Minibinder design against a Chloroflexota glycosyltransferase subfamily 4-like N-terminal domain-containing protein

The starting design was a 69-residue helical minibinder, rich in acidic residues, with no reliably defined position on its target, a glycosyltransferase subfamily 4-like N-terminal domain-containing protein from Chloroflexota. All structures and outcomes here were computed, and none was tested experimentally.

Target sequence: MRIGLEVTAAVRQSGGIGRYVREMVHALADVDQTNQYSLFYASKYKAARGILDLPDNFHIRHLPLNDIWLARIWQRIRLPVPVEFITGAVDIYHSPDFTLPPTLQGVPTLLTVHDLSFLRDPESASPGLRGYLEIAVKRSVRLATHVLADSQSTKDDLIELYSTPQNKITVLYPGYHLISVLS

Starting binder: MKTKEEEIEEIVTALANKDFAKMLELLAEKLEALEDDDDDEAIDEFLEEVSEKRSKFAIDTDEEIYEIS

Modelled complex:
């Protein structure tokens, strides 16, 4: 199986979601020599430090765009540039970080939602880019084939705030059972 | 040297031809230049004009791409 995965957070963030993505990639690398992984990160400069020393079934691609620009292109103005232009053909695509890019027709998608606390405290959000990202997160959850929540609290928020069907959501604590969901 | 309208037309033409590499190159160059001026409103206006001009092109450029909305 060919699996697409965005790893921008792993490259650009030292903690939080960056740590989650780095730990997930290395956990997958330890247990899965069968599937082919096409990873990409969006950054102005080449920097893959947090995702080095991966096995031969992992392929890393650098998109030389700032991740904020990529979010504007895909989420704000919604230009239909399919992620497969970057990853190549994939059988499943996983976004570990809130929003889905456009994909070619028929590709199943997994979306990880880490929290929805920004919906419960509107003053925690800065204006501008954040406003349309909140809309993009709700759209991405609706369109995803399946949603991963990293806590029961996040699953409960998805149901309460977005009316997401309960059977569309799996609670998957960071680093542990991702391979059973992808397989 | 190029006007804003000429820049937008190049980007939309590249998208209509499914030349995503050329489209992304043109976008990145323009957005980087606008970012250097630290003018988020100019960035947003430019992107909205690209989106609007794309919508006025032929729908036939979308037949193989699945939109997220």
């Amino acid at each position: 199986m060919r699996i697409g995965l965005e790893v921008t957070a792993a490259v650009r963030q030292s903690g939080g979601i960056g740590r989650y993505v780095r730990e997930m990639v290395h956990a997958l690398a330890d247990v899965d020599q069968t599937n082919q992984y096409s990873l990409f990160y969006a950054s102005k400069y080449k920097a893959a430090r947090g995702i080095l020393d991966l096995p031969d079934n992992f392929h890393i691609r650098h998109l030389p765009l700032n991740d904020i620009w990529l979010a504007r292109i895909w989420q704000r103005i919604r230009l239909p540039v399919p992620v497969e232009f970057i990853t190549g053909a994939v059988d499943i695509y996983h976004s570990p970080d809130f929003t889905l890019p456009p994909t070619l027709q028929g590709v199943p998608t997994l979306l990880t939602v880490h929290d929805l606390s920004f919906l419960r405290d509107p003053e925690s959000a800065s204006p501008g880019l954040r406003g349309y990202l909140e809309i993009a997160v709700k759209r991405s959850v609706r369109l995803a084939t399946h949603v991963l929540a990293d806590s029961q609290s996040t699953k409960d928020d998805l149901i309460e705030l977005y009316s997401t069907p309960q059977n569309k959501i799996t609670v998957l604590y960071p680093g542990y059972h991702l391979i059973s969901v992808l397989s | 040297m190029k006007t804003k309208e000429e820049e937008i037309e190049e980007i939309v033409t590249a998208l209509a031809n499914k030349d995503f590499a050329k489209m992304l190159e043109l976008l990145a160059e323009k957005l980087e230049a606008l970012e250097d001026d630290d003018d988020d409103e100019a960035i947003d206006e430019f992107l909205e004009e690209v989106s609007e001009k794309r919508s006025k092109f032929a729908i036939d450029t979308d037949e193989e791409i699945y939109e997220i909305s």

Each step applied mutations to the parent, the best binder up to that point.

Step 1. With F20→L in the binder's helix 2 and I43→R and D44→W in helix 3, predicted affinity decreased. The mutations removed an aromatic ring, put a charge in place of a hydrophobe and swapped an acid for a bulky ring. Neither binder had a dependable placement, so contacts could not explain the result.

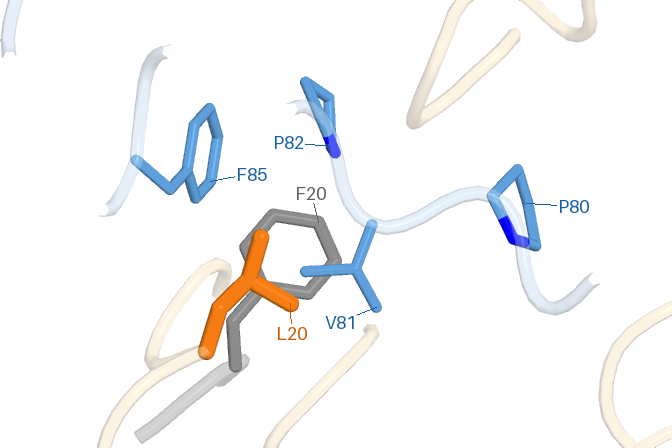
F20→L with target P80, V81, P82 and F85; the old side chain is gray, the new one orange and the target's residues blue. Only one of the repeated predictions is pictured each time, with dashes for its possible hydrogen bonds; the text follows the consensus of the predictions, so the two can differ.

Step 2. D40→T in helix 3, E64→A in helix 4 and S69→Y at the C-terminus left predicted affinity about the same. Removing two acids and adding a ring did not settle the binder on the target, and the parent was kept.

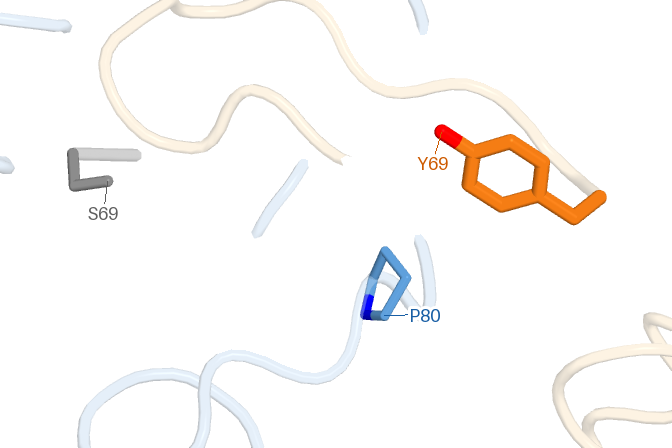
S69→Y with target P80, the old binder overlaid on the new pose.

Step 3. After L47→D in helix 3, together with E64→M and S69→E, predicted affinity fell. Placement remained uncertain. Replacing a helical leucine with aspartate may have cost both nonpolar surface and helix stability, but no contacts were available to support that reading.

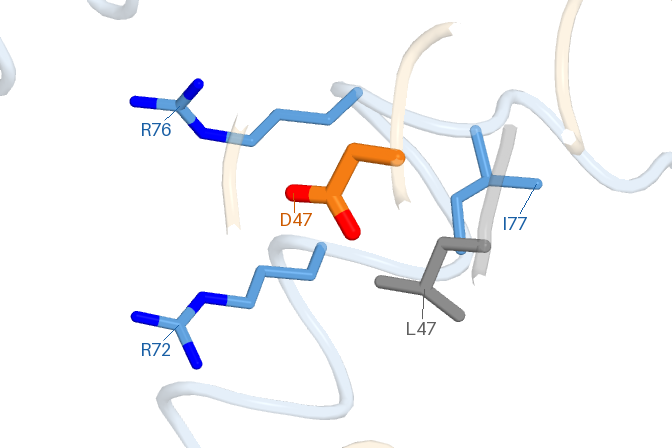
L47→D with target R72, R76 and I77.

Step 4. The variant with L24→H in helix 2, D44→E in helix 3 and I68→V in helix 4 was expected to be a weaker binder. Histidine was the least conservative substitution, though with no defined interface the loss could not be assigned to it.

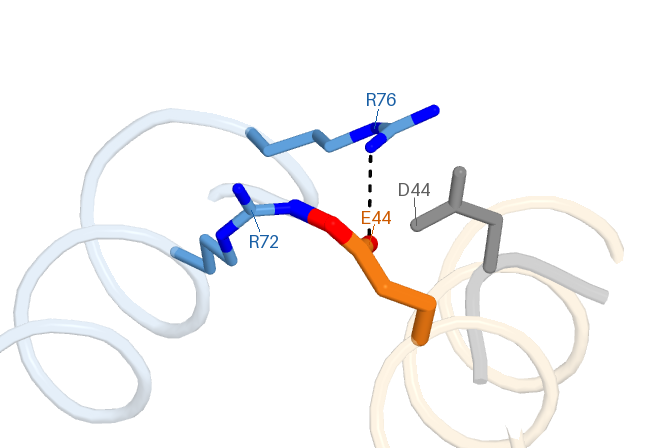
D44→E with target R72 and R76.

Step 5. F20→T, D40→P and I43→A lowered predicted affinity. Two large hydrophobes shrank and a proline entered helix 3. The binder still lacked a reliable placement to explain the result, and the starting design remained the parent.

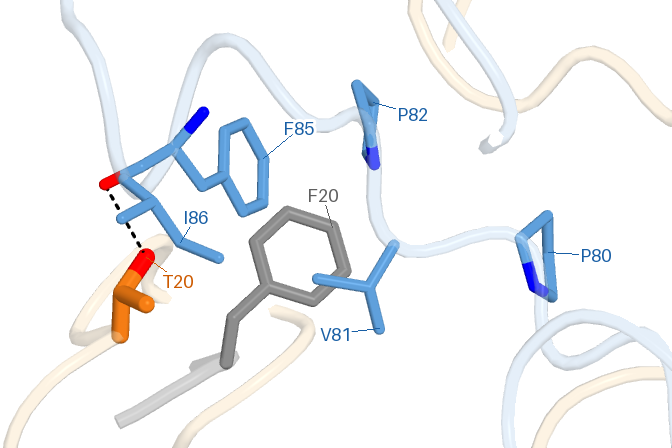
F20→T with target P80, V81, P82, F85 and I86.

Step 6. With F20→Y and L31→I, both in helix 2, predicted affinity rose sharply, and this variant became the parent. A defined interface appeared: Y20 lay against target V81, P82 and F85, while I31 rested on target W69. An aromatic ring and a branched hydrocarbon suited these nonpolar surfaces. The old side chains were chemically similar, however, so the contacts did not explain the size of the gain or which mutation supplied it.

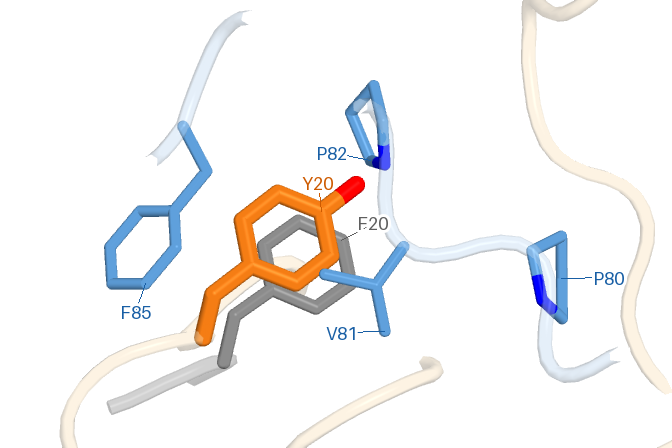
F20→Y with target P80, V81, P82 and F85.

Step 7. E32→N in helix 2, D60→L in the loop before helix 4 and D62→W in that helix gave a large increase in predicted affinity, and all were carried forward. None of the old acids had held a consistent contact. N32 now grazed target K44, and L60 brushed target P80. W62 nestled among target R78, P80, P102, R139 and L143, hydrogen-bonded to the backbone of target W74, and made a backbone-to-backbone hydrogen bond with target R78.

The binder also shifted. Its T61 met target R78, and its E63 formed a salt bridge with that arginine and lay against target R139, while its R54 left target L79. Tryptophan probably contributed most, offering a broad ring to the prolines and arginine stems along with a hydrogen-bond donor, but it was not tested alone.

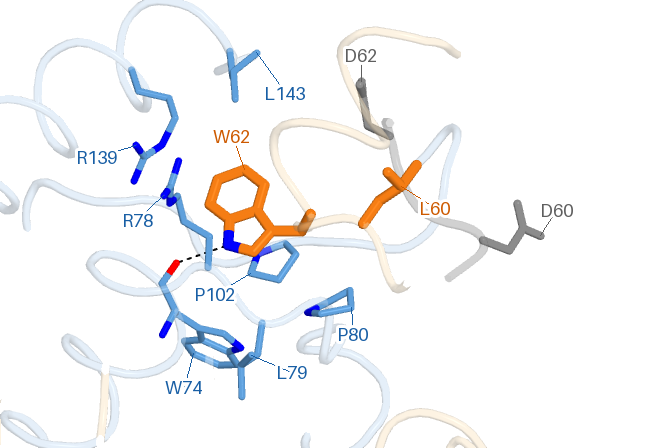
D62→W and D60→L with target W74, R78, P80, P102, R139 and L143, the old binder overlaid on the new pose.

Step 8. M23→F and E35→D in helix 2, with T61→S in the loop, made predicted affinity fall steeply. F23 kept the methionine's contact with target V81 and added target L79, and S61 still touched target R78. D35 retained the salt bridge to target K44 but lost the hydrogen bond to target N66, perhaps for lack of reach. Elsewhere, despite some new contacts, binder A21 and L24 left target F85, and binder V50 left target L79. The larger ring may have disturbed this nonpolar packing.

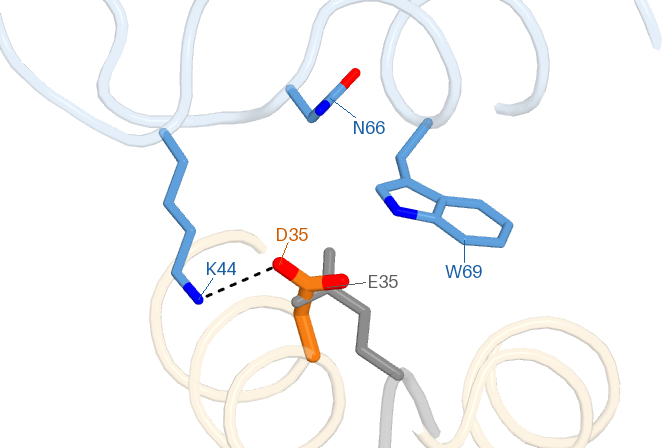
E35→D with target K44, N66 and W69.

Step 9. Predicted affinity decreased with L27→V in helix 2 and D44→G in helix 3. Leucine had sat against target I73, which the shorter valine hardly reached. D44 had formed a salt bridge with target R76, whereas glycine only skimmed target R72. Either loss could have mattered, as could glycine's tendency to loosen a helix.

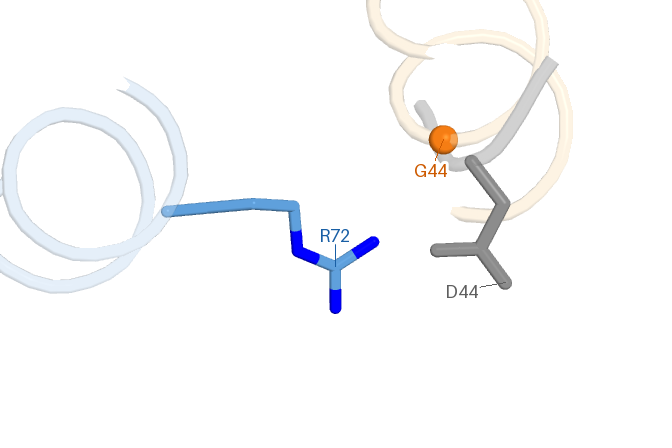
D44→G with target R72, the old binder overlaid on the new pose.

Step 10. D40→I and D44→T, both in helix 3, produced what was expected to be a much weaker binder. It no longer had a reliable placement. D40 had been only marginally in contact with target R130, but D44 had supplied the salt bridge to target R76. As in step 9, removing that charge accompanied a loss, though two β-branched residues may also have strained the helix.

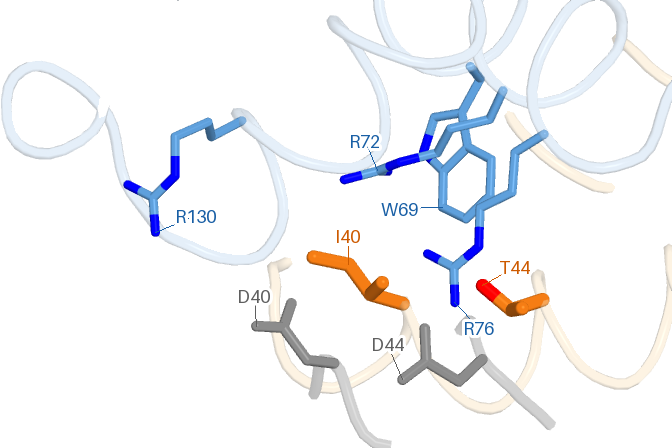
D44→T and D40→I with target W69, R72, R76 and R130.

Step 11. On combining L47→T with S69→L, predicted affinity dropped sharply. L47 had spanned target W69, R72, R76 and I77, while threonine reached only R76 and I77. At the binder's C-terminus, leucine made fuller contact with target Q105 than serine had. The likelier cause was the smaller, more polar residue at 47, where leucine had covered nonpolar side chains and arginine stems.

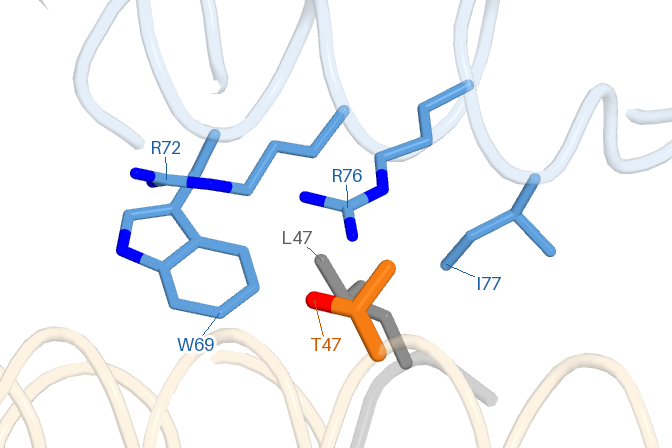
L47→T with target W69, R72, R76 and I77.

Step 12. M23→S and E35→Y in helix 2, plus F46→E in helix 3, caused a large decrease in predicted affinity. The binder's placement became uncertain. In the parent, M23 had touched target V81, F46 had rested on target W69, and E35 had bonded to target K44 and N66. Each substitution removed the chemistry behind those contacts, so none could be singled out.

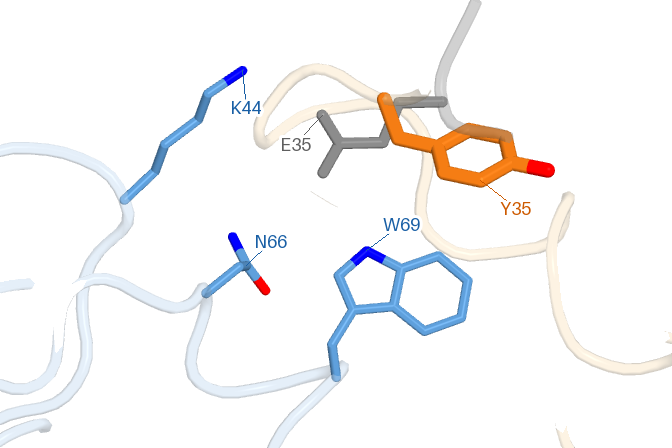
E35→Y with target K44, N66 and W69.

Step 13. With I31→L and W62→A, predicted affinity fell far below the parent's. L31 kept the contact with target W69 and added target L65, whereas A62 retained none of tryptophan's packing or hydrogen bonds. This pointed to W62 as an anchor. Still, the other mutation reversed part of step 6, and binder E35 lost its salt bridge to target K44, so the attribution was not clean.

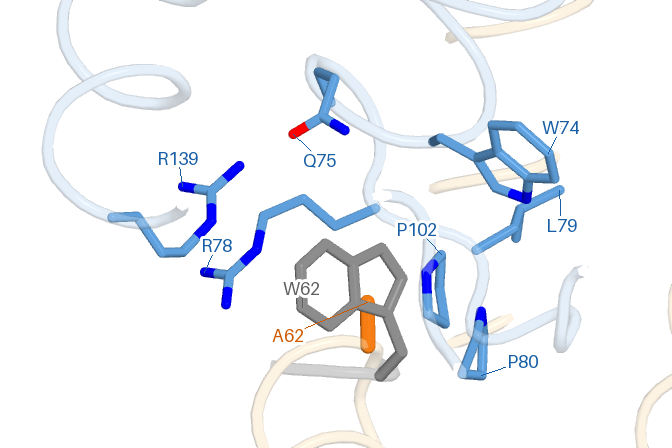
W62→A with target W74, R78, P80, P102 and R139.

Step 14. The binder carrying T61→I and S69→N was expected to be much weaker. T61 had leaned on target R78 and S69 had grazed target Q105; neither replacement held a lasting contact. Binder L47 also left target R72, although binder R54 gained a hydrogen bond to the backbone of target R78. Isoleucine may have altered the loop leading into W62, but these modest contact changes did not fully explain the loss.

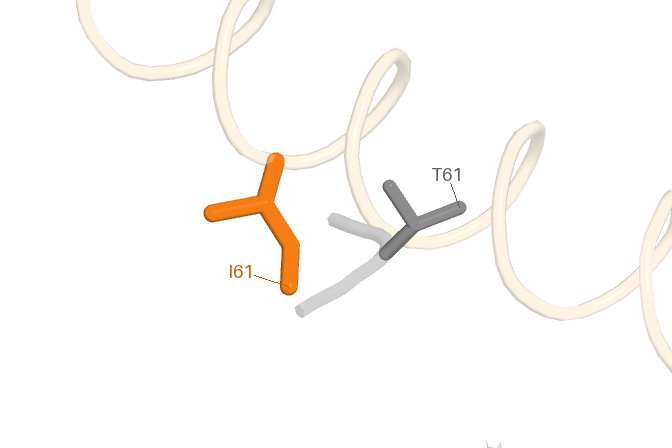
T61→I, the old binder overlaid on the new pose, with no target residue near enough to draw.

Step 15. M23→V in helix 2 and S51→D in helix 3 increased predicted affinity, and both were kept. Valine had less contact with target V81 than methionine, and D51 lay against target I77 as serine had. Binder L24 gained target V81 and I86, and binder L47 gained target I73, while binder A21 left target F85 and binder I59 left target P80. The smaller valine may have let neighbors settle, and aspartate may have suited the nearby target arginines. Several of these shifts also occurred in losing variants, however, so the cause remained uncertain.

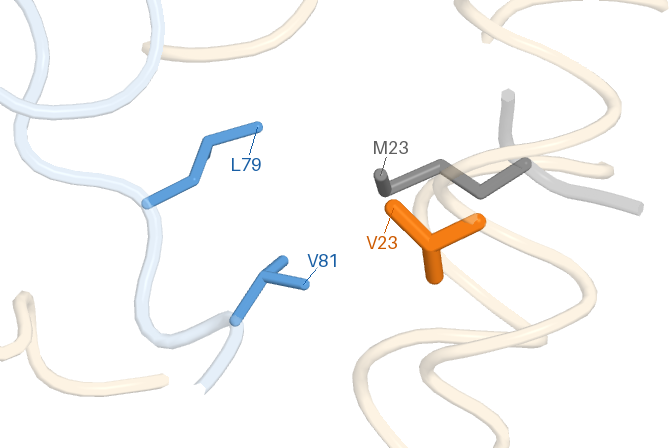
M23→V with target L79 and V81.

The step 15 design was the best overall and was expected to be a far stronger binder than the start, with a confidently modelled interface. It carried F20→Y, M23→V, L31→I, E32→N, S51→D, D60→L and D62→W.

Final binder: MKTKEEEIEEIVTALANKDYAKVLELLAEKINALEDDDDDEAIDEFLEEVDEKRSKFAILTWEEIYEIS

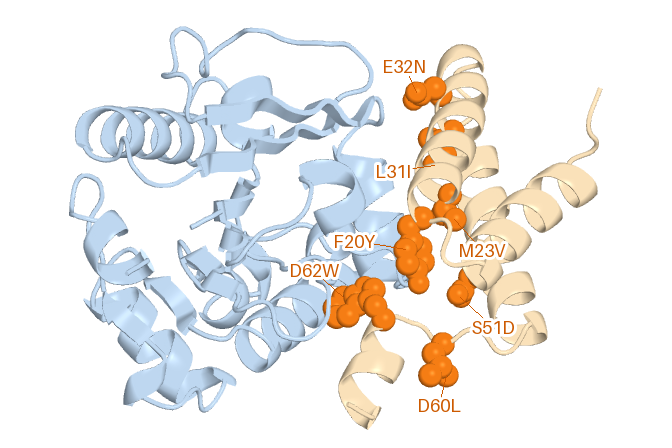
The final complex, with the target pale blue, the binder pale orange and side chains that differ from the start as orange spheres.

The predictions favored a nonpolar binding face with aromatic anchors. Binder Y20 and L24 covered the target patch around V81 and F85. Binder L27, I31, I43 and L47 supplied aliphatic side chains to the target helix bearing W69, I73 and I77. Binder W62 filled the site bounded by target R78, P80, P102, R139 and L143, with binder Y66 hydrogen-bonding to target T103 nearby.

Around that face, the predictions favored acids opposite the target's basic residues: binder D36 with target K44, binder D44 with target R72 and R76, and binder E63 with target R78, R139 and R142. Binder E35 hydrogen-bonded to target N66 and W69. Changes to avoid, with the caveat that each was tested alongside others, were truncating W62, shrinking L27, making L47 polar, removing the charge of D44, and replacing E35 or T61. At binder position 23, valine appeared in a favored design, while phenylalanine and serine appeared only in disfavored ones.